Client: The target is a RelE/ParE family toxin from a type II toxin-antitoxin system: MAKITIKPQALSQFDEIVKSVIEFTGFETSGIRLQSDIFDKIEQIAFMPLSGRAREDGTRETFVRRYRIVYDYDRQADEVIILAIIHSSRLYPRL

The starting binder is a nanobody: QVQLVESGGGVVQPGRSLRLSCAASGSTYPYSITGWYRQAPGKQRELVASIDIVRGTINYADSVKGRFTISRDNSKNTMYLQMNSLKPEDTAVYYCYAAPPSSRYIVEGEENEYWGQGTQVTVSS

Where do they meet?

Consultant: The structures and binding effects here all come from computation rather than experiment, and numbering simply runs along each chain. The nanobody's CDR3 pairs backbone to backbone with the target's N-terminal strand at I4 and I6. CDR1 and CDR2 cover a neighboring helical surface, where hydrophobic L11, F14 and F39 lie among acidic D15, D40 and E43. Each candidate is compared with the template, the best design up to that point.

Client: What does S32D do in CDR1?

Consultant: It brings a large predicted loss. The binder's S32 rests against the target's F39, and with aspartate no reliable binding arrangement emerges. Burying a charge beside that ring is probably costly. The starting design remains the template.

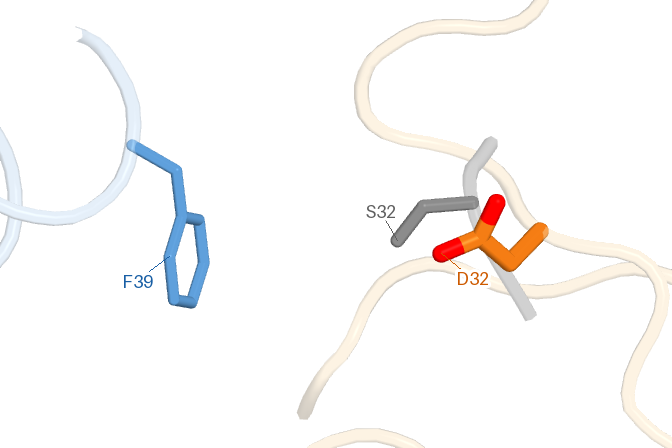
S32D beside the target's F39, with the old side chain gray, the new one orange and target residues blue. Only one of the repeated predictions is pictured each time, with dashes for its possible hydrogen bonds; some don't hold up in repeat predictions, and the text doesn't count them.

Client: And Y105W, in CDR3?

Consultant: That is expected to enhance affinity, and it becomes the template. Tyrosine lies against the target's I4, I6, F39 and E43, hydrogen bonding to E43. Tryptophan keeps all this and reaches I42, so its larger ring may fill the groove better. CDR1 shifts too: its S27 loses a hydrogen bond to the target's D15, and its Y29 trades the target's I6 and L11 for V18, K19 and I22.

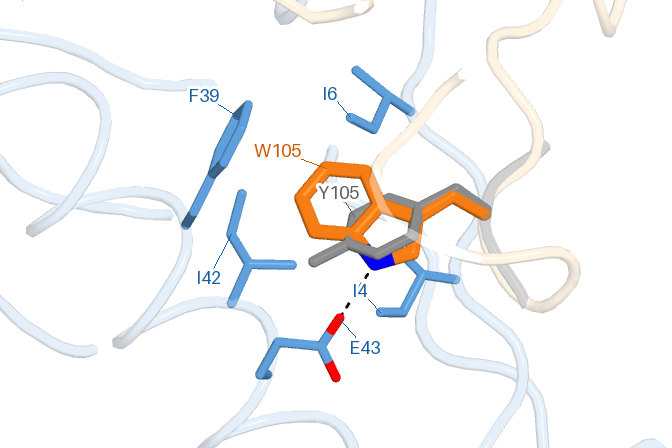
Y105W among the target's I4, I6, F39, I42 and E43.

Client: What about S32K?

Consultant: Predicted binding is sharply reduced, so serine stays. Its contact with the target's F39 gives way to an uncertain complex. Since either charge fares badly, I infer that this spot prefers something small and neutral.

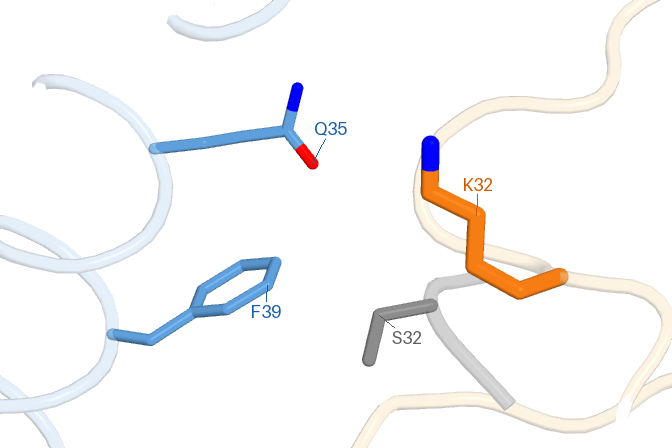
S32K with the target's Q35 and F39.

Client: How does Y29G fare in CDR1?

Consultant: This candidate is predicted to bind far more weakly and is dropped. Y29 spreads over the target's D15, V18, K19, I22 and Q35, with a backbone hydrogen bond to Q35. Glycine has no side chain to cover that surface, and the binder's placement becomes unreliable.

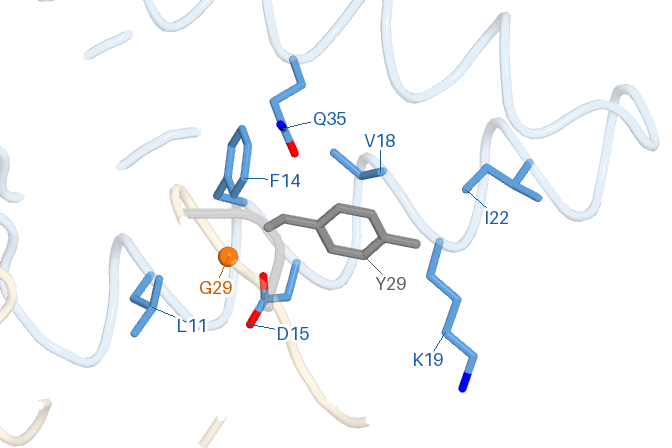
Y29G with the target's L11, F14, D15, V18, K19, I22 and Q35.

Client: What happens with R55A in CDR2?

Consultant: The predicted loss is large, and arginine is kept. R55 forms a salt bridge with the target's D40, whereas alanine makes no lasting contact. In CDR3, R104 also loses its hydrogen bond to the target's A2 backbone, and E110 leaves the target's L11. The charge pair may help position the whole binder.

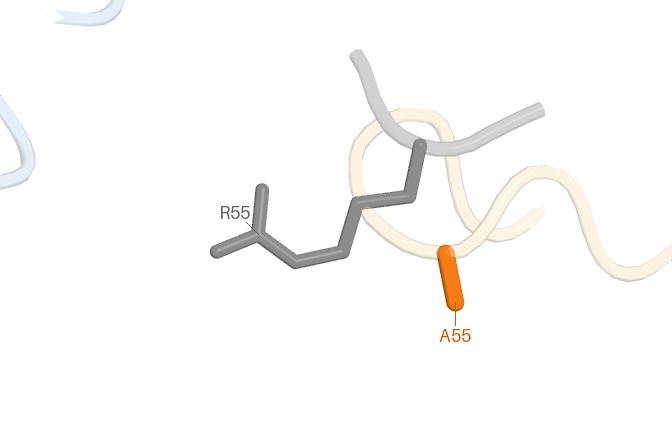
R55A, with the old binder laid onto the new pose and no target residue near enough to draw.

Client: And its neighbor, with V54M?

Consultant: Expect reduced affinity, so the template stands. Valine and methionine both touch the target's Q35, S36 and F39, and the binder's I53 even gains contact with the target's I32. The contacts don't explain this result.

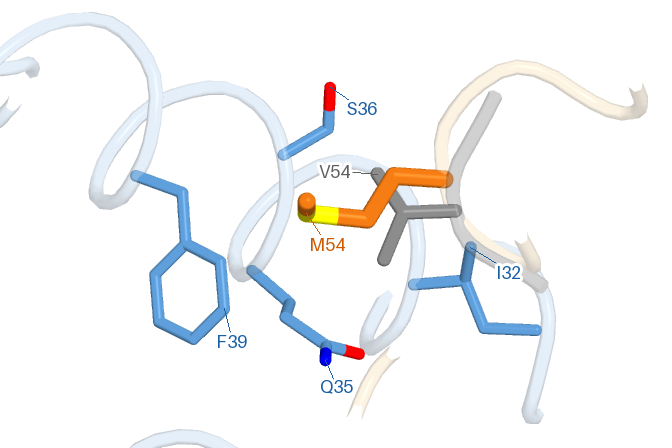
V54M with the target's I32, Q35, S36 and F39.

Client: Back in CDR1, what does T28I give?

Consultant: A predicted gain, which joins Y105W in the template. Threonine only grazes the target's D15, while I28 hydrogen bonds to it through the backbone. Isoleucine's side chain cannot make that bond, so it may act by changing how the loop sits.

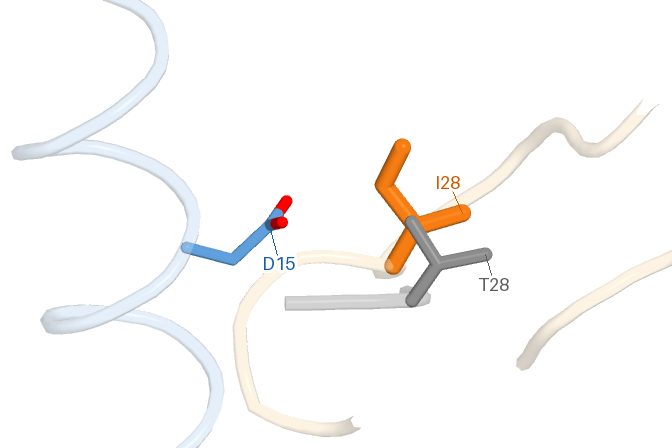
T28I beside the target's D15.

Client: How about Y29H?

Consultant: It is expected to reduce affinity greatly and is not kept. In this template, Y29 also bonds to the target's D15 through its backbone and hydrogen bonds to the target's E28. Histidine touches the target's F14, V18 and Q35 and bonds to D15 and Q35, but misses K19, I22 and E28. The binder's G26, S27 and I28 lose contacts too, and new ones elsewhere apparently cannot compensate.

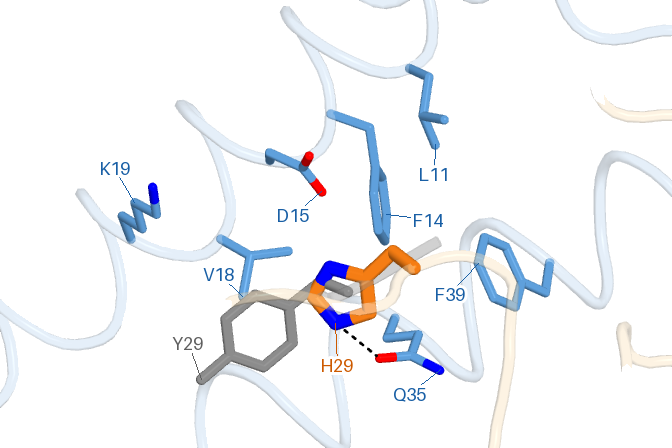
Y29H with the target's L11, F14, D15, V18, K19, Q35 and F39.

Client: What is the effect of G26N, earlier in that loop?

Consultant: Predicted binding is much reduced, and glycine stays. G26 makes a backbone hydrogen bond to the target's K19, while asparagine holds onto nothing consistently. The binder's I28 and Y29 lose their backbone bonds to the target's D15, although its S27 gains a bond there and framework N74 gains one to the target's E28. Glycine may permit a loop shape that asparagine disturbs.

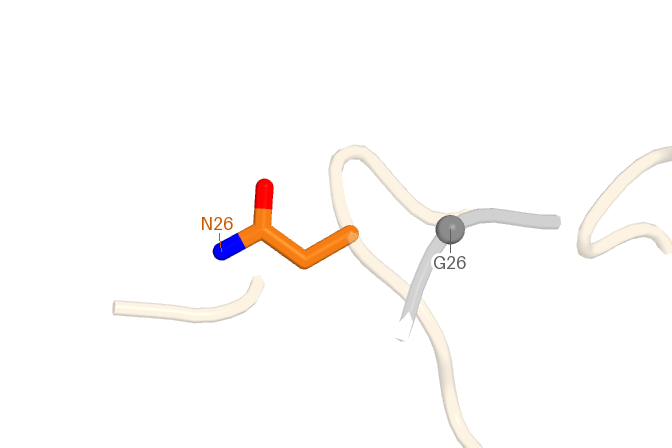
G26N, with no target residue close enough to be drawn.

Client: What about W105K?

Consultant: That is a large predicted loss, so tryptophan remains. Its ring contacts the target's I4, I6, F39 and I42 and bonds to E43, whereas lysine yields no dependable complex. Lysine could in principle pair with E43, but a thin, charged chain probably suits this hydrophobic groove poorly.

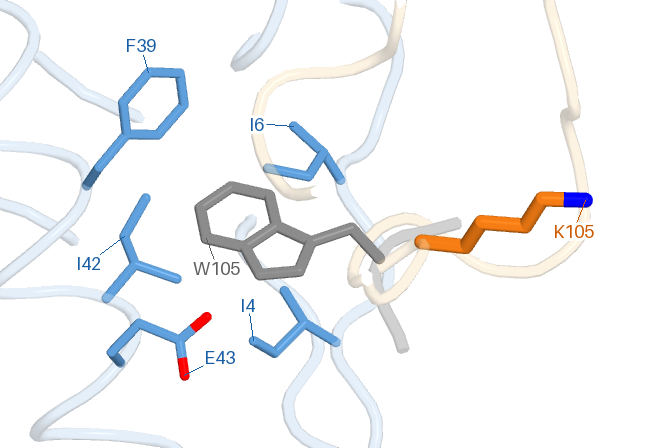
W105K laid onto the earlier design's pose, with the target's I4, I6, F39, I42 and E43.

Client: What does Y29G do now that T28I is present?

Consultant: It is again predicted to bind far more weakly and is discarded. Tyrosine's broad coverage and hydrogen bonds shrink to glancing contact with the target's L11, F14, D15 and Q35. The binder's G26 and I28 also lose their backbone bonds. Despite new contacts from its S27, P30 and E108, the ring seems to be what holds this loop in place.

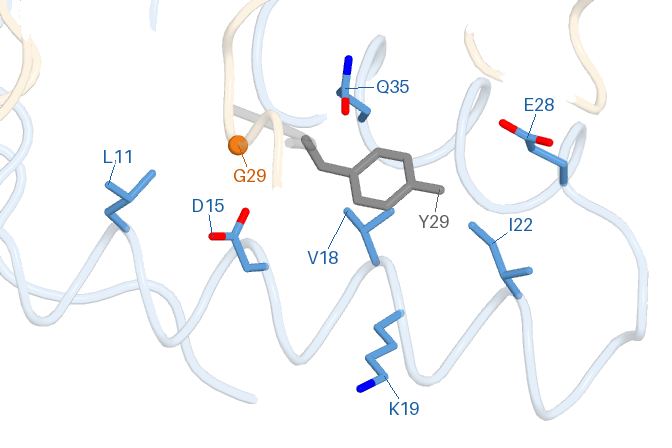
Y29G with the target's L11, D15, V18, K19, I22, E28 and Q35.

Client: And Y29N?

Consultant: Predicted binding is reduced, though less severely, and the template is unchanged. Asparagine touches the target's F14 and hydrogen bonds to Q35, but gives up tyrosine's reach across V18, K19 and I22. The neighboring backbone bonds vanish as with histidine, and the contacts don't show why asparagine costs less.

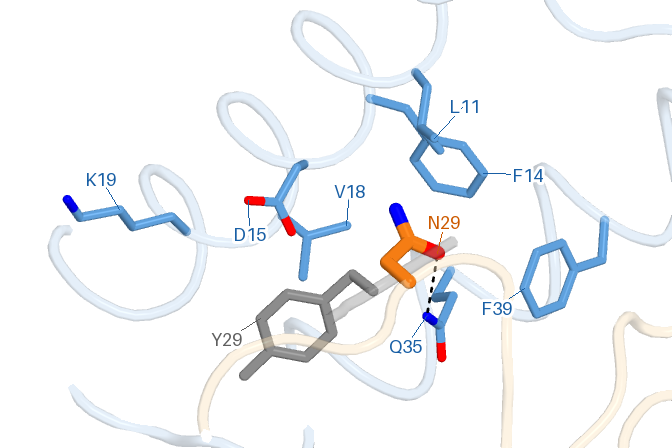
Y29N with the target's L11, F14, D15, V18, K19, Q35 and F39.

Client: What comes of P30L, next along CDR1?

Consultant: A large predicted gain, and it is carried into the template. Proline lies against the target's L11 and D15. Leucine reaches I6, L11, F14 and F39, a hydrophobic cluster that plausibly welcomes a branched, nonpolar side chain. The binder's Y29 adds the target's F14, and its E108 adds P8. Its G26 lets go of the target's K19 and its S27 loosens from D15, so those contacts appear dispensable here.

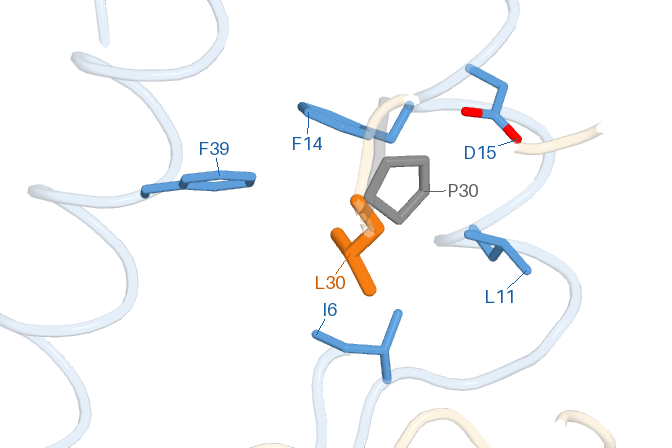
P30L among the target's I6, L11, F14, D15 and F39.

Client: How does S27H compare?

Consultant: Predicted binding is essentially unchanged, so serine stays. It only brushes the target's L11 and D15, and histidine settles against both. However, the binder's Y29 loses its backbone bond to D15, which may offset the added contact.

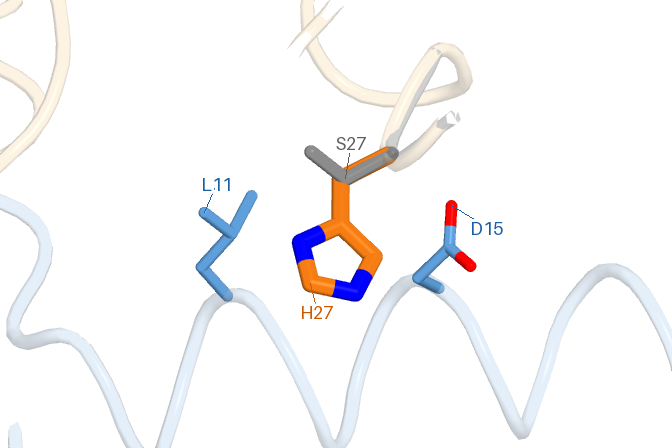
S27H beside the target's L11 and D15.

Client: What about Y29D?

Consultant: This edit is expected to reduce affinity and is left out. Aspartate keeps contact with the target's F14, D15 and V18 and the backbone bond to Q35, but loses K19, I22 and the backbone bond to D15. It also puts a negative charge near D15, so repulsion may add to the cost of lost coverage.

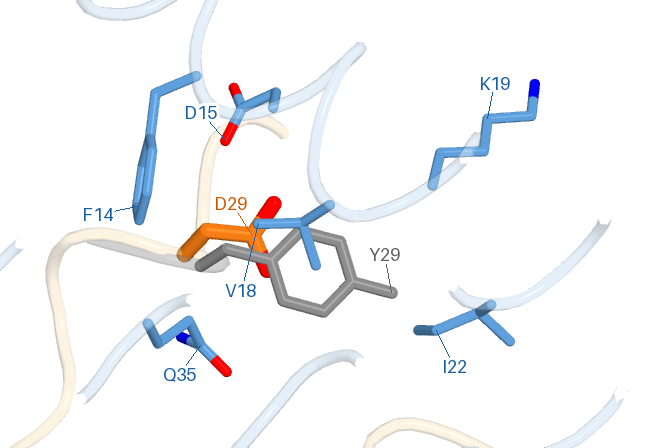
Y29D with the target's F14, D15, V18, K19, I22 and Q35.

Client: And Y29G with L30 in place?

Consultant: The predicted loss is still large, and tyrosine is retained. Glycine preserves the backbone bonds to the target's D15 and Q35, yet the packing across F14, V18, K19 and I22 disappears. That points to the side chain itself as the main contribution.

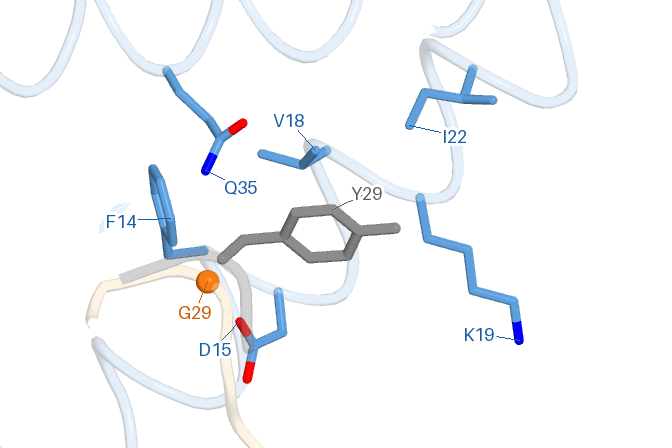
Y29G with the target's F14, D15, V18, K19, I22 and Q35.

Client: What if W105Y restores the original residue?

Consultant: Predicted binding is about the same, and the template keeps tryptophan. Tyrosine still contacts the target's I4, I6 and I42 and bonds to E43, though it loses F39, and the binder's R104 loses its salt bridge to E43. Tryptophan's earlier advantage thus seems to depend on context, perhaps because the binder's L30 now also covers F39.

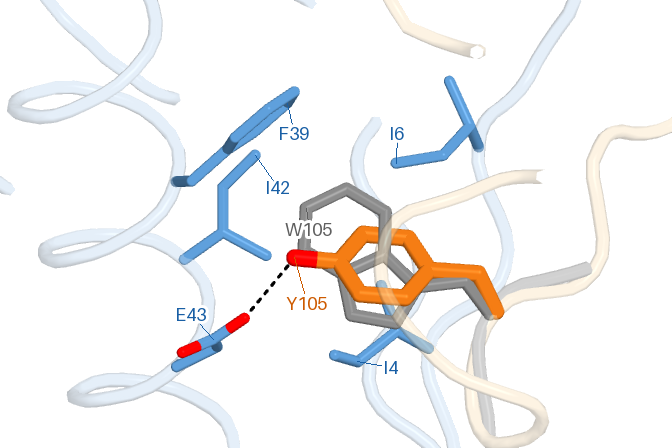
W105Y among the target's I4, I6, F39, I42 and E43.

Client: And E108S in CDR3?

Consultant: No real change in affinity is predicted, so glutamate stays. Serine keeps the backbone pairing with the target's I6 and contact with K7, but gives up P8 and the salt bridge to K7. The binder's L30 also slips off the target's F39. The salt bridge appears to contribute little.

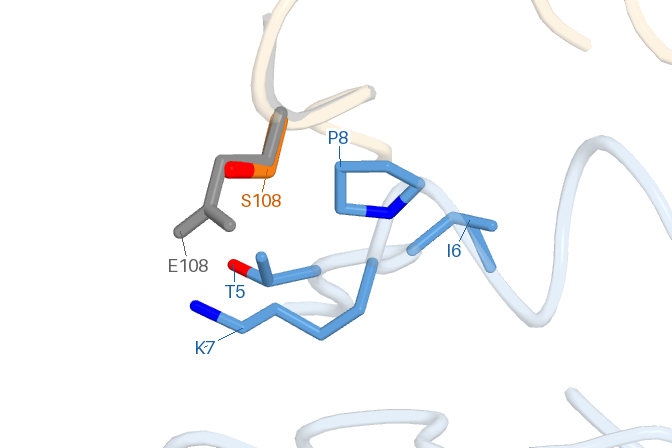
E108S with the target's T5, I6, K7 and P8.

Client: Which design comes out best overall?

Consultant: The template carrying Y105W, T28I and P30L. It is predicted to bind far more tightly than the start, with a confidently modelled interface. Its sequence is: QVQLVESGGGVVQPGRSLRLSCAASGSIYLYSITGWYRQAPGKQRELVASIDIVRGTINYADSVKGRFTISRDNSKNTMYLQMNSLKPEDTAVYYCYAAPPSSRWIVEGEENEYWGQGTQVTVSS

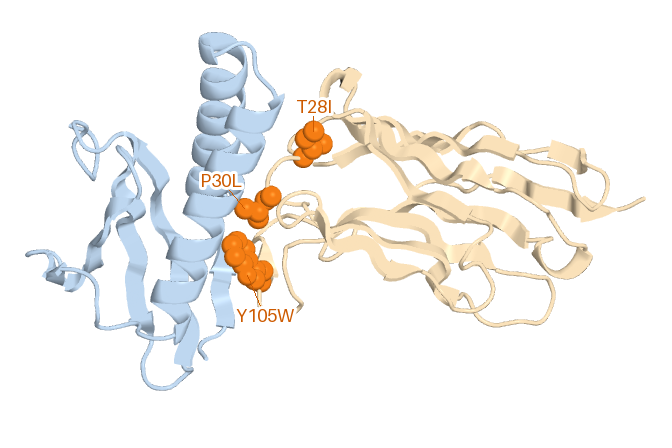
The final complex, with the target pale blue, the binder pale orange and side chains that differ from the start as orange spheres.

Client: So what does this target want from a binder?

Consultant: The predictions favor hydrophobic coverage from CDR1 and CDR3. At binder position 29 they favor tyrosine, spanning the target's F14, V18, K19 and I22. At 30 they favor leucine, reaching the cluster of I6, L11, F14 and F39. Position 105 suits a large aromatic that covers the target's I4, I6 and I42 and donates a hydrogen bond to E43, and either tryptophan or tyrosine serves in the final setting. Around it, binder residues 104, 106 and 108 pair their backbones with the target's strand.

In supporting roles, the predictions prefer glycine at binder position 26, isoleucine at 28, serine at 32, valine at 54 and arginine at 55, although G26, I28 and R55 show no persistent contact in the final model. Positions 27 and 108 tolerate the substitutions tried. They disfavor a charge at 32, lysine at 105, a smaller residue at 29, asparagine at 26, methionine at 54 and alanine at 55.